# Nanobody variants against Thermus DNA polymerase

The target was DNA polymerase from Thermus, possibly a single domain of it: MATSLERDKEAVLQALAPYLQGRGVKLILYGSHARQEAGRGSDLDLALLGPKPLGELLPLLREALEEAPVLRRVDLVDLGEVDPAFRERVLREGVVWAEF

The starting nanobody, numbered sequentially rather than by an antibody scheme: QVQLQESGGGLVQAGGSLRLSCAASGRTSSIVVMGWYRQAPGKEREFVATILWIGEPFYADSVKGRFTISRDNAKNTVYLQMNSLKPEDTAVYYCAAPGETPDELALGYRLKEYWGQGTQVTVSS

No experimental measurements stand behind these structures or binding outcomes; all are computed predictions.

## Step 1: L107R

Following L107R, the nanobody was predicted to bind far more weakly than the starting design. In CDR3, L107 had packed against the target's helical residues L5, E6 and K9, with a backbone hydrogen bond to K9. The variant could not be placed reliably, perhaps because arginine traded hydrophobic packing for a positive charge beside that lysine. The starting design remained the current lead.

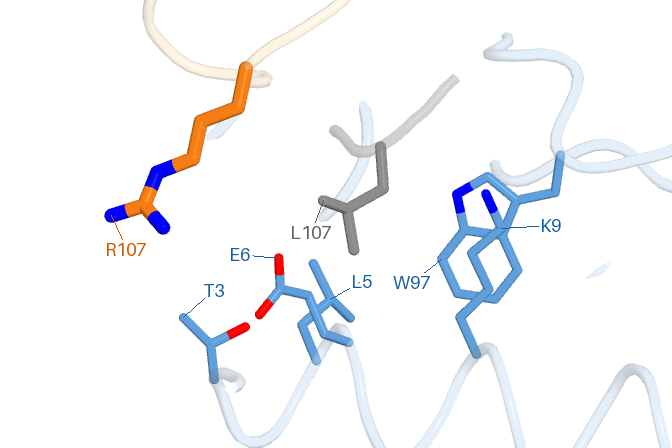
L107R laid onto the earlier pose near target L5, E6 and K9, with the old side chain gray, the new one orange and target residues blue. The close-ups each come from a single predicted structure, whose polar contacts are dashed; a bond that most other predictions lack is treated as absent in the text.

## Step 2: Y109S/R110I

For predicted binding, Y109S/R110I was detrimental, and the pair was dropped. In CDR3, Y109 had made a backbone-to-backbone hydrogen bond with target V96, while R110 had bonded to the backbones of target A34 and E93 and rested on V95. Isoleucine cannot supply arginine's side-chain hydrogen bonds, but no dependable pose emerged and neither change could be blamed alone.

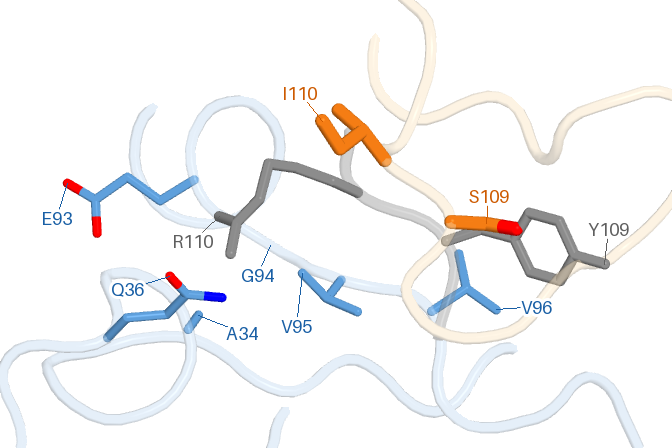
Y109S/R110I beside target A34, E93, V95 and V96.

## Step 3: E100F/L105T

E100F/L105T, when placed in the current lead, shifted predicted binding unfavorably and was not kept. CDR3 residue E100 had only grazed target K26 and V96, while L105 had packed against target Q36. The new binding mode was uncertain; either removing the charge or shortening the leucine could have mattered.

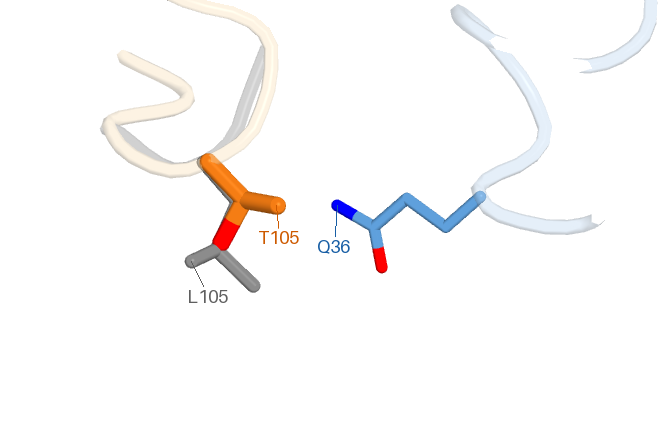
L105T beside target Q36.

## Step 4: L107R/L111H

Following L107R/L111H, modelled binding was far weaker, and the current lead stood. CDR3 residue L111 had nestled among target I28, L91, G94 and V96, its backbone bonded to that of G94. The variant had no trustworthy pose. Polar histidine may suit that hydrophobic patch poorly, but L107R alone had already caused a large loss, leaving the effect of L111H unresolved.

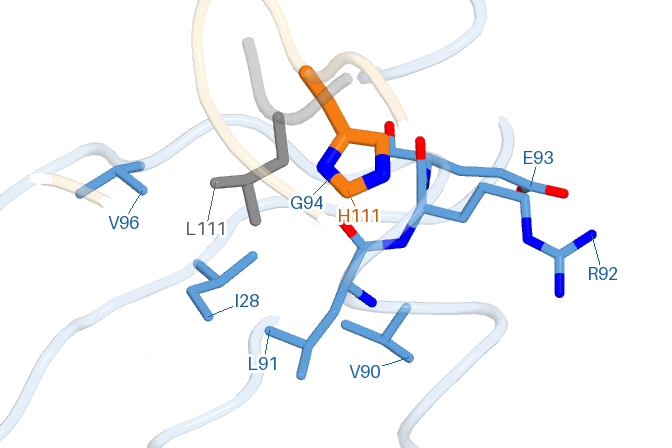
L111H laid onto the earlier pose among target I28, L91, G94 and V96.

## Step 5: W53V/I54Y

As far as predicted binding went, W53V/I54Y was about neutral and was not carried forward. Both CDR2 positions still touched target P51, and Y54 also reached target K52 and P53 and hydrogen-bonded to the G80 backbone. Other packing appeared too, but binder V33 lost target L91, and binder A106 lost V95 and its backbone bond to W97. Gains and losses may have cancelled.

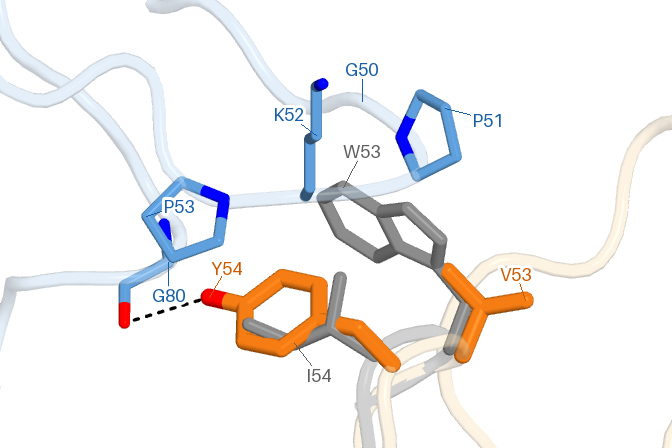
W53V/I54Y near target P51, K52, P53 and G80, with the old binder laid onto the new pose.

## Step 6: L105S/L111S

Placed in the current lead, L105S/L111S moved computed binding unfavorably and was set aside. Small polar serines replaced the leucines that had covered target Q36 and the patch around L91 and V96. Lost packing was a plausible cause, though the complex could not be modelled with confidence and the changes were not separated.

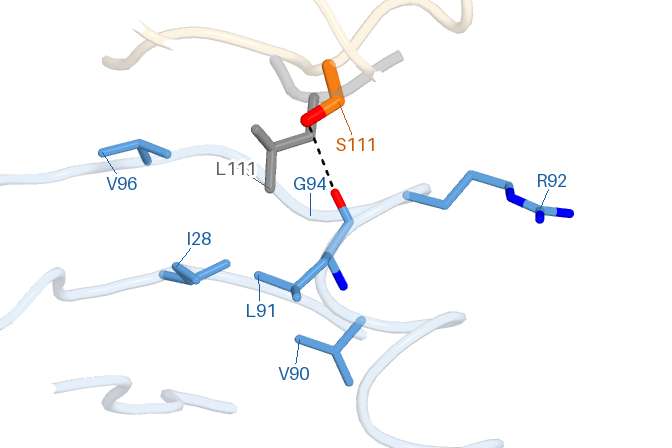
L111S among target I28, L91, G94 and V96.

## Step 7: Y109E

Following Y109E, the nanobody was expected to bind far more weakly, and tyrosine stayed. Y109 had engaged target V96 through its backbone, so the contacts did not explain the loss, and the variant lacked a reliable pose. The aromatic ring may have helped hold CDR3 in shape.

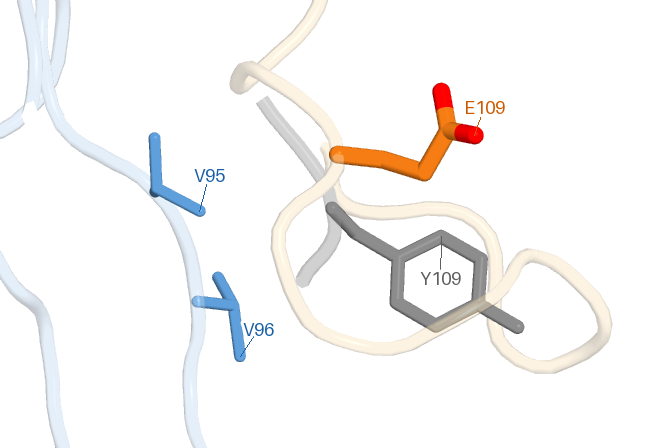
Y109E beside target V95 and V96.

## Step 8: P98Y

In terms of predicted binding, P98Y was strongly beneficial, and this variant became the current lead. Near the base of CDR3, proline had scarcely reached target L91. Tyrosine packed against L91 and R92 and hydrogen-bonded to E88, all on one target helix. Its ring probably filled unused space while its hydroxyl met the acid. Among other adjustments, binder E56 gained a backbone bond with target P51.

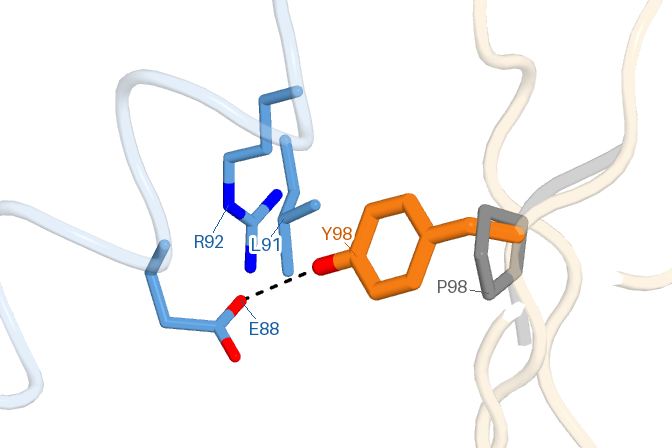
P98Y against target E88, L91 and R92.

## Step 9: A106Y

A106Y, introduced into the current lead, shifted modelled binding sharply for the worse and was rejected. In CDR3, tyrosine kept alanine's packing on target V95 and backbone bond to W97, and added contacts with L5, L29, H33 and Q36. However, binder L105 lost target Q36 and binder L107 lost target L5. The large ring may have made its contacts by crowding out its neighbors.

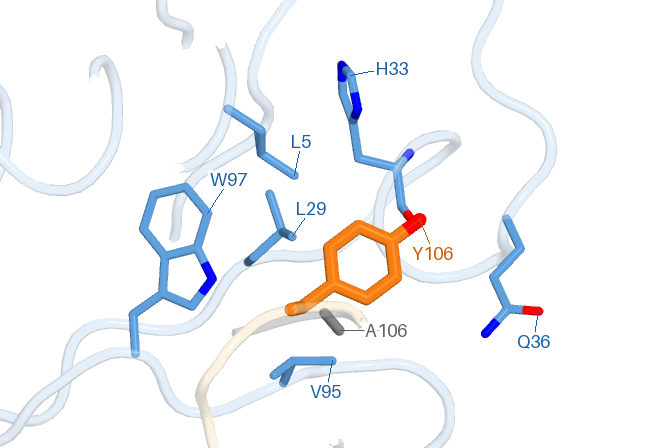
A106Y among target L5, L29, H33, Q36, V95 and W97.

## Step 10: L111P

Following L111P, predicted binding was far weaker, so leucine was retained. L111 had packed against target L91 and V96 and paired its backbone with G94. No convincing pose was found for proline, which lacks an amide hydrogen and restricts the backbone, and so probably disrupted both pairing and packing.

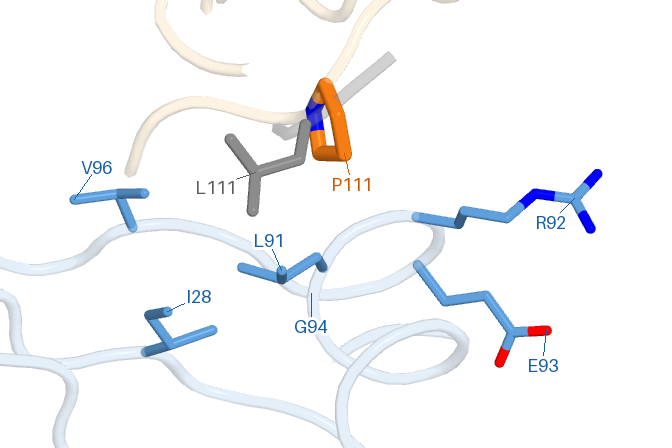
L111P near target L91, G94 and V96.

## Step 11: L105E/A106L

For computed binding, L105E/A106L was beneficial, and both changes entered the current lead. E105 hydrogen-bonded to target Q36, where leucine had only packed. L106 kept the contacts with target V95 and W97 and extended to A34 and Q36. A carboxylate suits glutamine's amide, and leucine may have filled a space too tight for tyrosine, but neither change was tested alone.

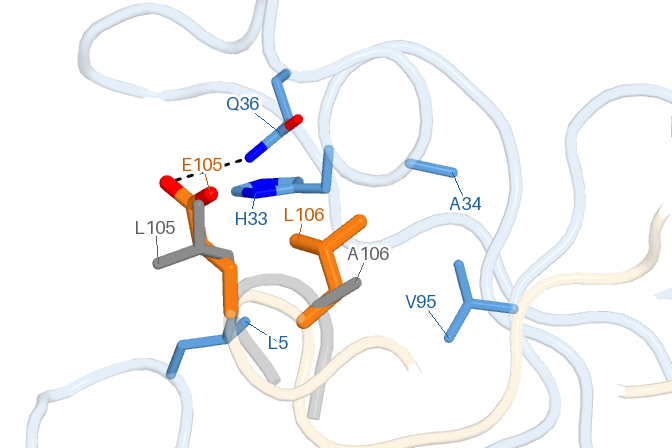
L105E/A106L beside target A34, Q36 and V95.

## Step 12: Y98V/E105N

Y98V/E105N, when placed in the current lead, shifted predicted binding very unfavorably and was discarded. V98 lost the bond to target E88 and the packing on R92, and only brushed L91. N105 no longer bonded to target Q36. Both side chains seemed too short; the earlier effect of P98Y suggested, without proving, that position 98 accounted for much of the loss.

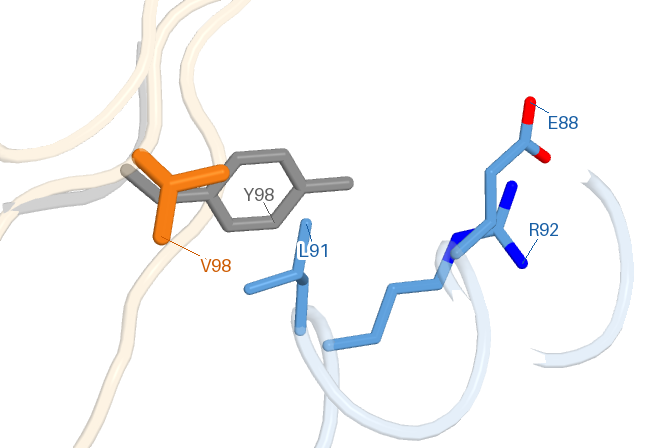
Y98V facing target E88, L91 and R92.

## Step 13: L52T

Following L52T, the nanobody was predicted to bind more strongly, and it became the current lead. In CDR2, threonine kept leucine's contact with target L49 but gave up G50. Binder W53 now reached L49, binder V33 regained target L91, and binder E56 exchanged its backbone bond with target P51 for packing. The smaller residue may have let its neighbors settle better.

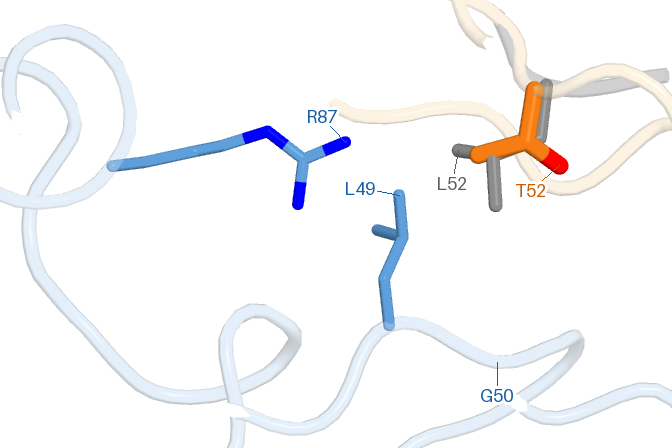
L52T near target L49, G50 and R87.

## Step 14: E56D

As far as modelled binding went, E56D was essentially neutral, and glutamate stayed. Either acid in this CDR2 position rested against target P51, suggesting that the contact tolerated a shorter side chain of the same charge.

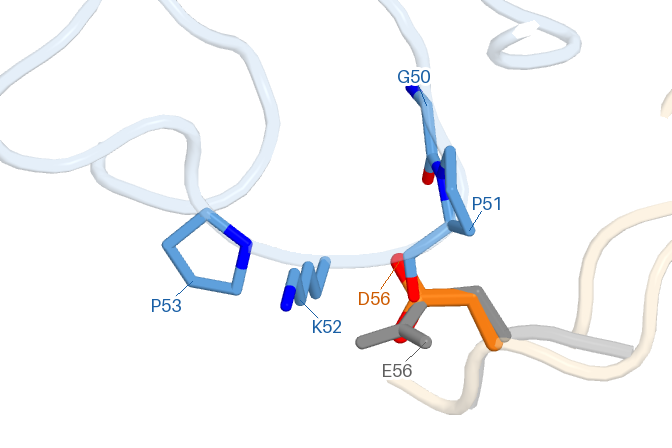
E56D beside target G50, P51, K52 and P53.

## Step 15: Y109V

Placed in the current lead, Y109V shifted expected binding steeply downward and was dropped. Y109's contact had again been its backbone bond with target V96, and the variant's pose was uncertain. With hydrophobic valine faring badly as glutamate had, a structural role for tyrosine seemed likelier than a problem of charge alone.

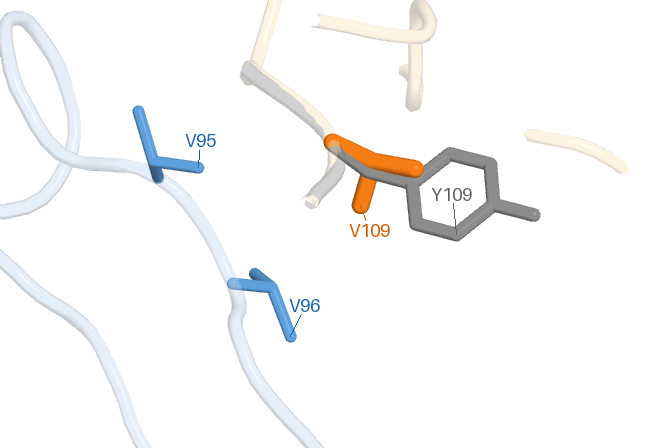
Y109V beside target V95 and V96.

## Step 16: R110W

Following R110W, computed binding was far weaker, and arginine was kept. Tryptophan still lay against target V95 but lost the hydrogen bonds to the A34 and E93 backbones, and binder E105 lost its bond to target Q36. Packing apparently could not replace arginine's ability to bridge separate stretches of target backbone.

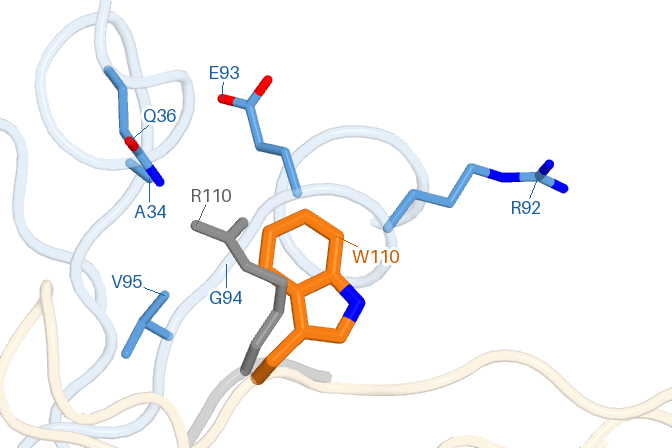
R110W among target A34, Q36, E93 and V95.

## Step 17: L106I

For predicted binding, L106I was highly detrimental and was not adopted. Isoleucine retained target V95 but lost A34, Q36 and the backbone bond to W97, which binder L107 made instead. The two side chains are isomers, so shape was the likely issue: branching next to the backbone seemed to fit this site poorly.

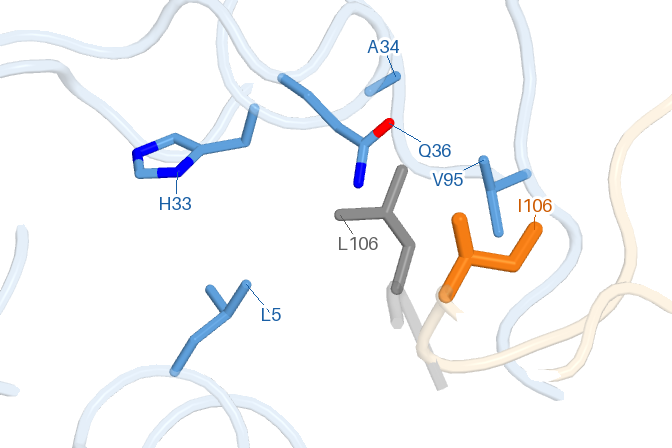
L106I near target A34, Q36 and V95.

## Step 18: E100L

E100L, when placed in the current lead, shifted modelled binding very unfavorably, so glutamate remained. Although E100 had hardly touched the target in the starting design, it now formed a salt bridge with target K26. Leucine gave no reliable pose, plausibly because it could not pair with that charge.

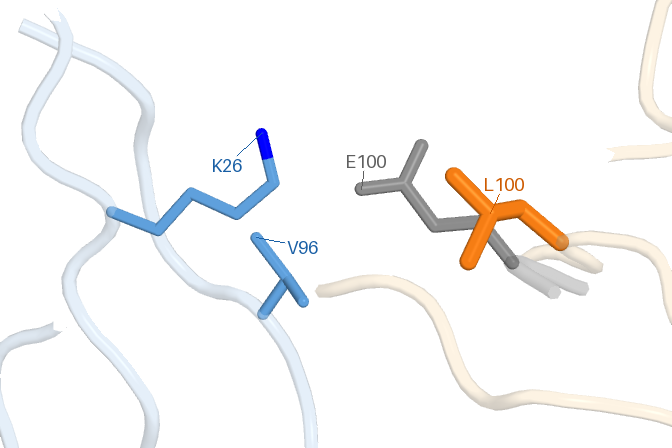
E100L beside target K26 and V96.

## L52T/P98Y/L105E/A106L and what the target favored

The best design carried L52T/P98Y/L105E/A106L and was predicted to bind far more strongly than the start, with a confidently modelled interface.

Its sequence: QVQLQESGGGLVQAGGSLRLSCAASGRTSSIVVMGWYRQAPGKEREFVATITWIGEPFYADSVKGRFTISRDNAKNTVYLQMNSLKPEDTAVYYCAAYGETPDEELLGYRLKEYWGQGTQVTVSS

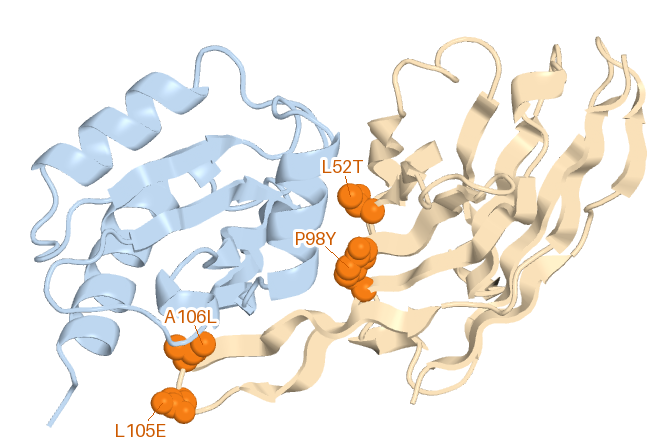
The final complex, with the target pale blue, the binder pale orange and side chains that differ from the start as orange spheres.

The predictions favored an interface carried mainly by CDR3. They preferred tyrosine at binder position 98 against the target's E88, L91 and R92, and leucines at 106, 107 and 111 against the target patches around V95, L5 and V96, respectively. The favored polar residues each had partners within reach: binder E100 with target K26, binder R110 with the target's A34 and E93 backbones, and binder E105, whose benefit was seen only alongside L106, with target Q36. Binder Y109 was also worth preserving, although its contact ran through the backbone.

CDR2 appeared more forgiving, with threonine preferred at 52, either acid accepted at 56 and W53V/I54Y tolerated as a pair. The predictions argued against a bulky aromatic or isoleucine at 106, arginine at 107, proline at 111, and hydrophobic replacements for the charges at 100 and 110. Extra contacts were no guarantee of better predicted binding when neighboring residues lost theirs.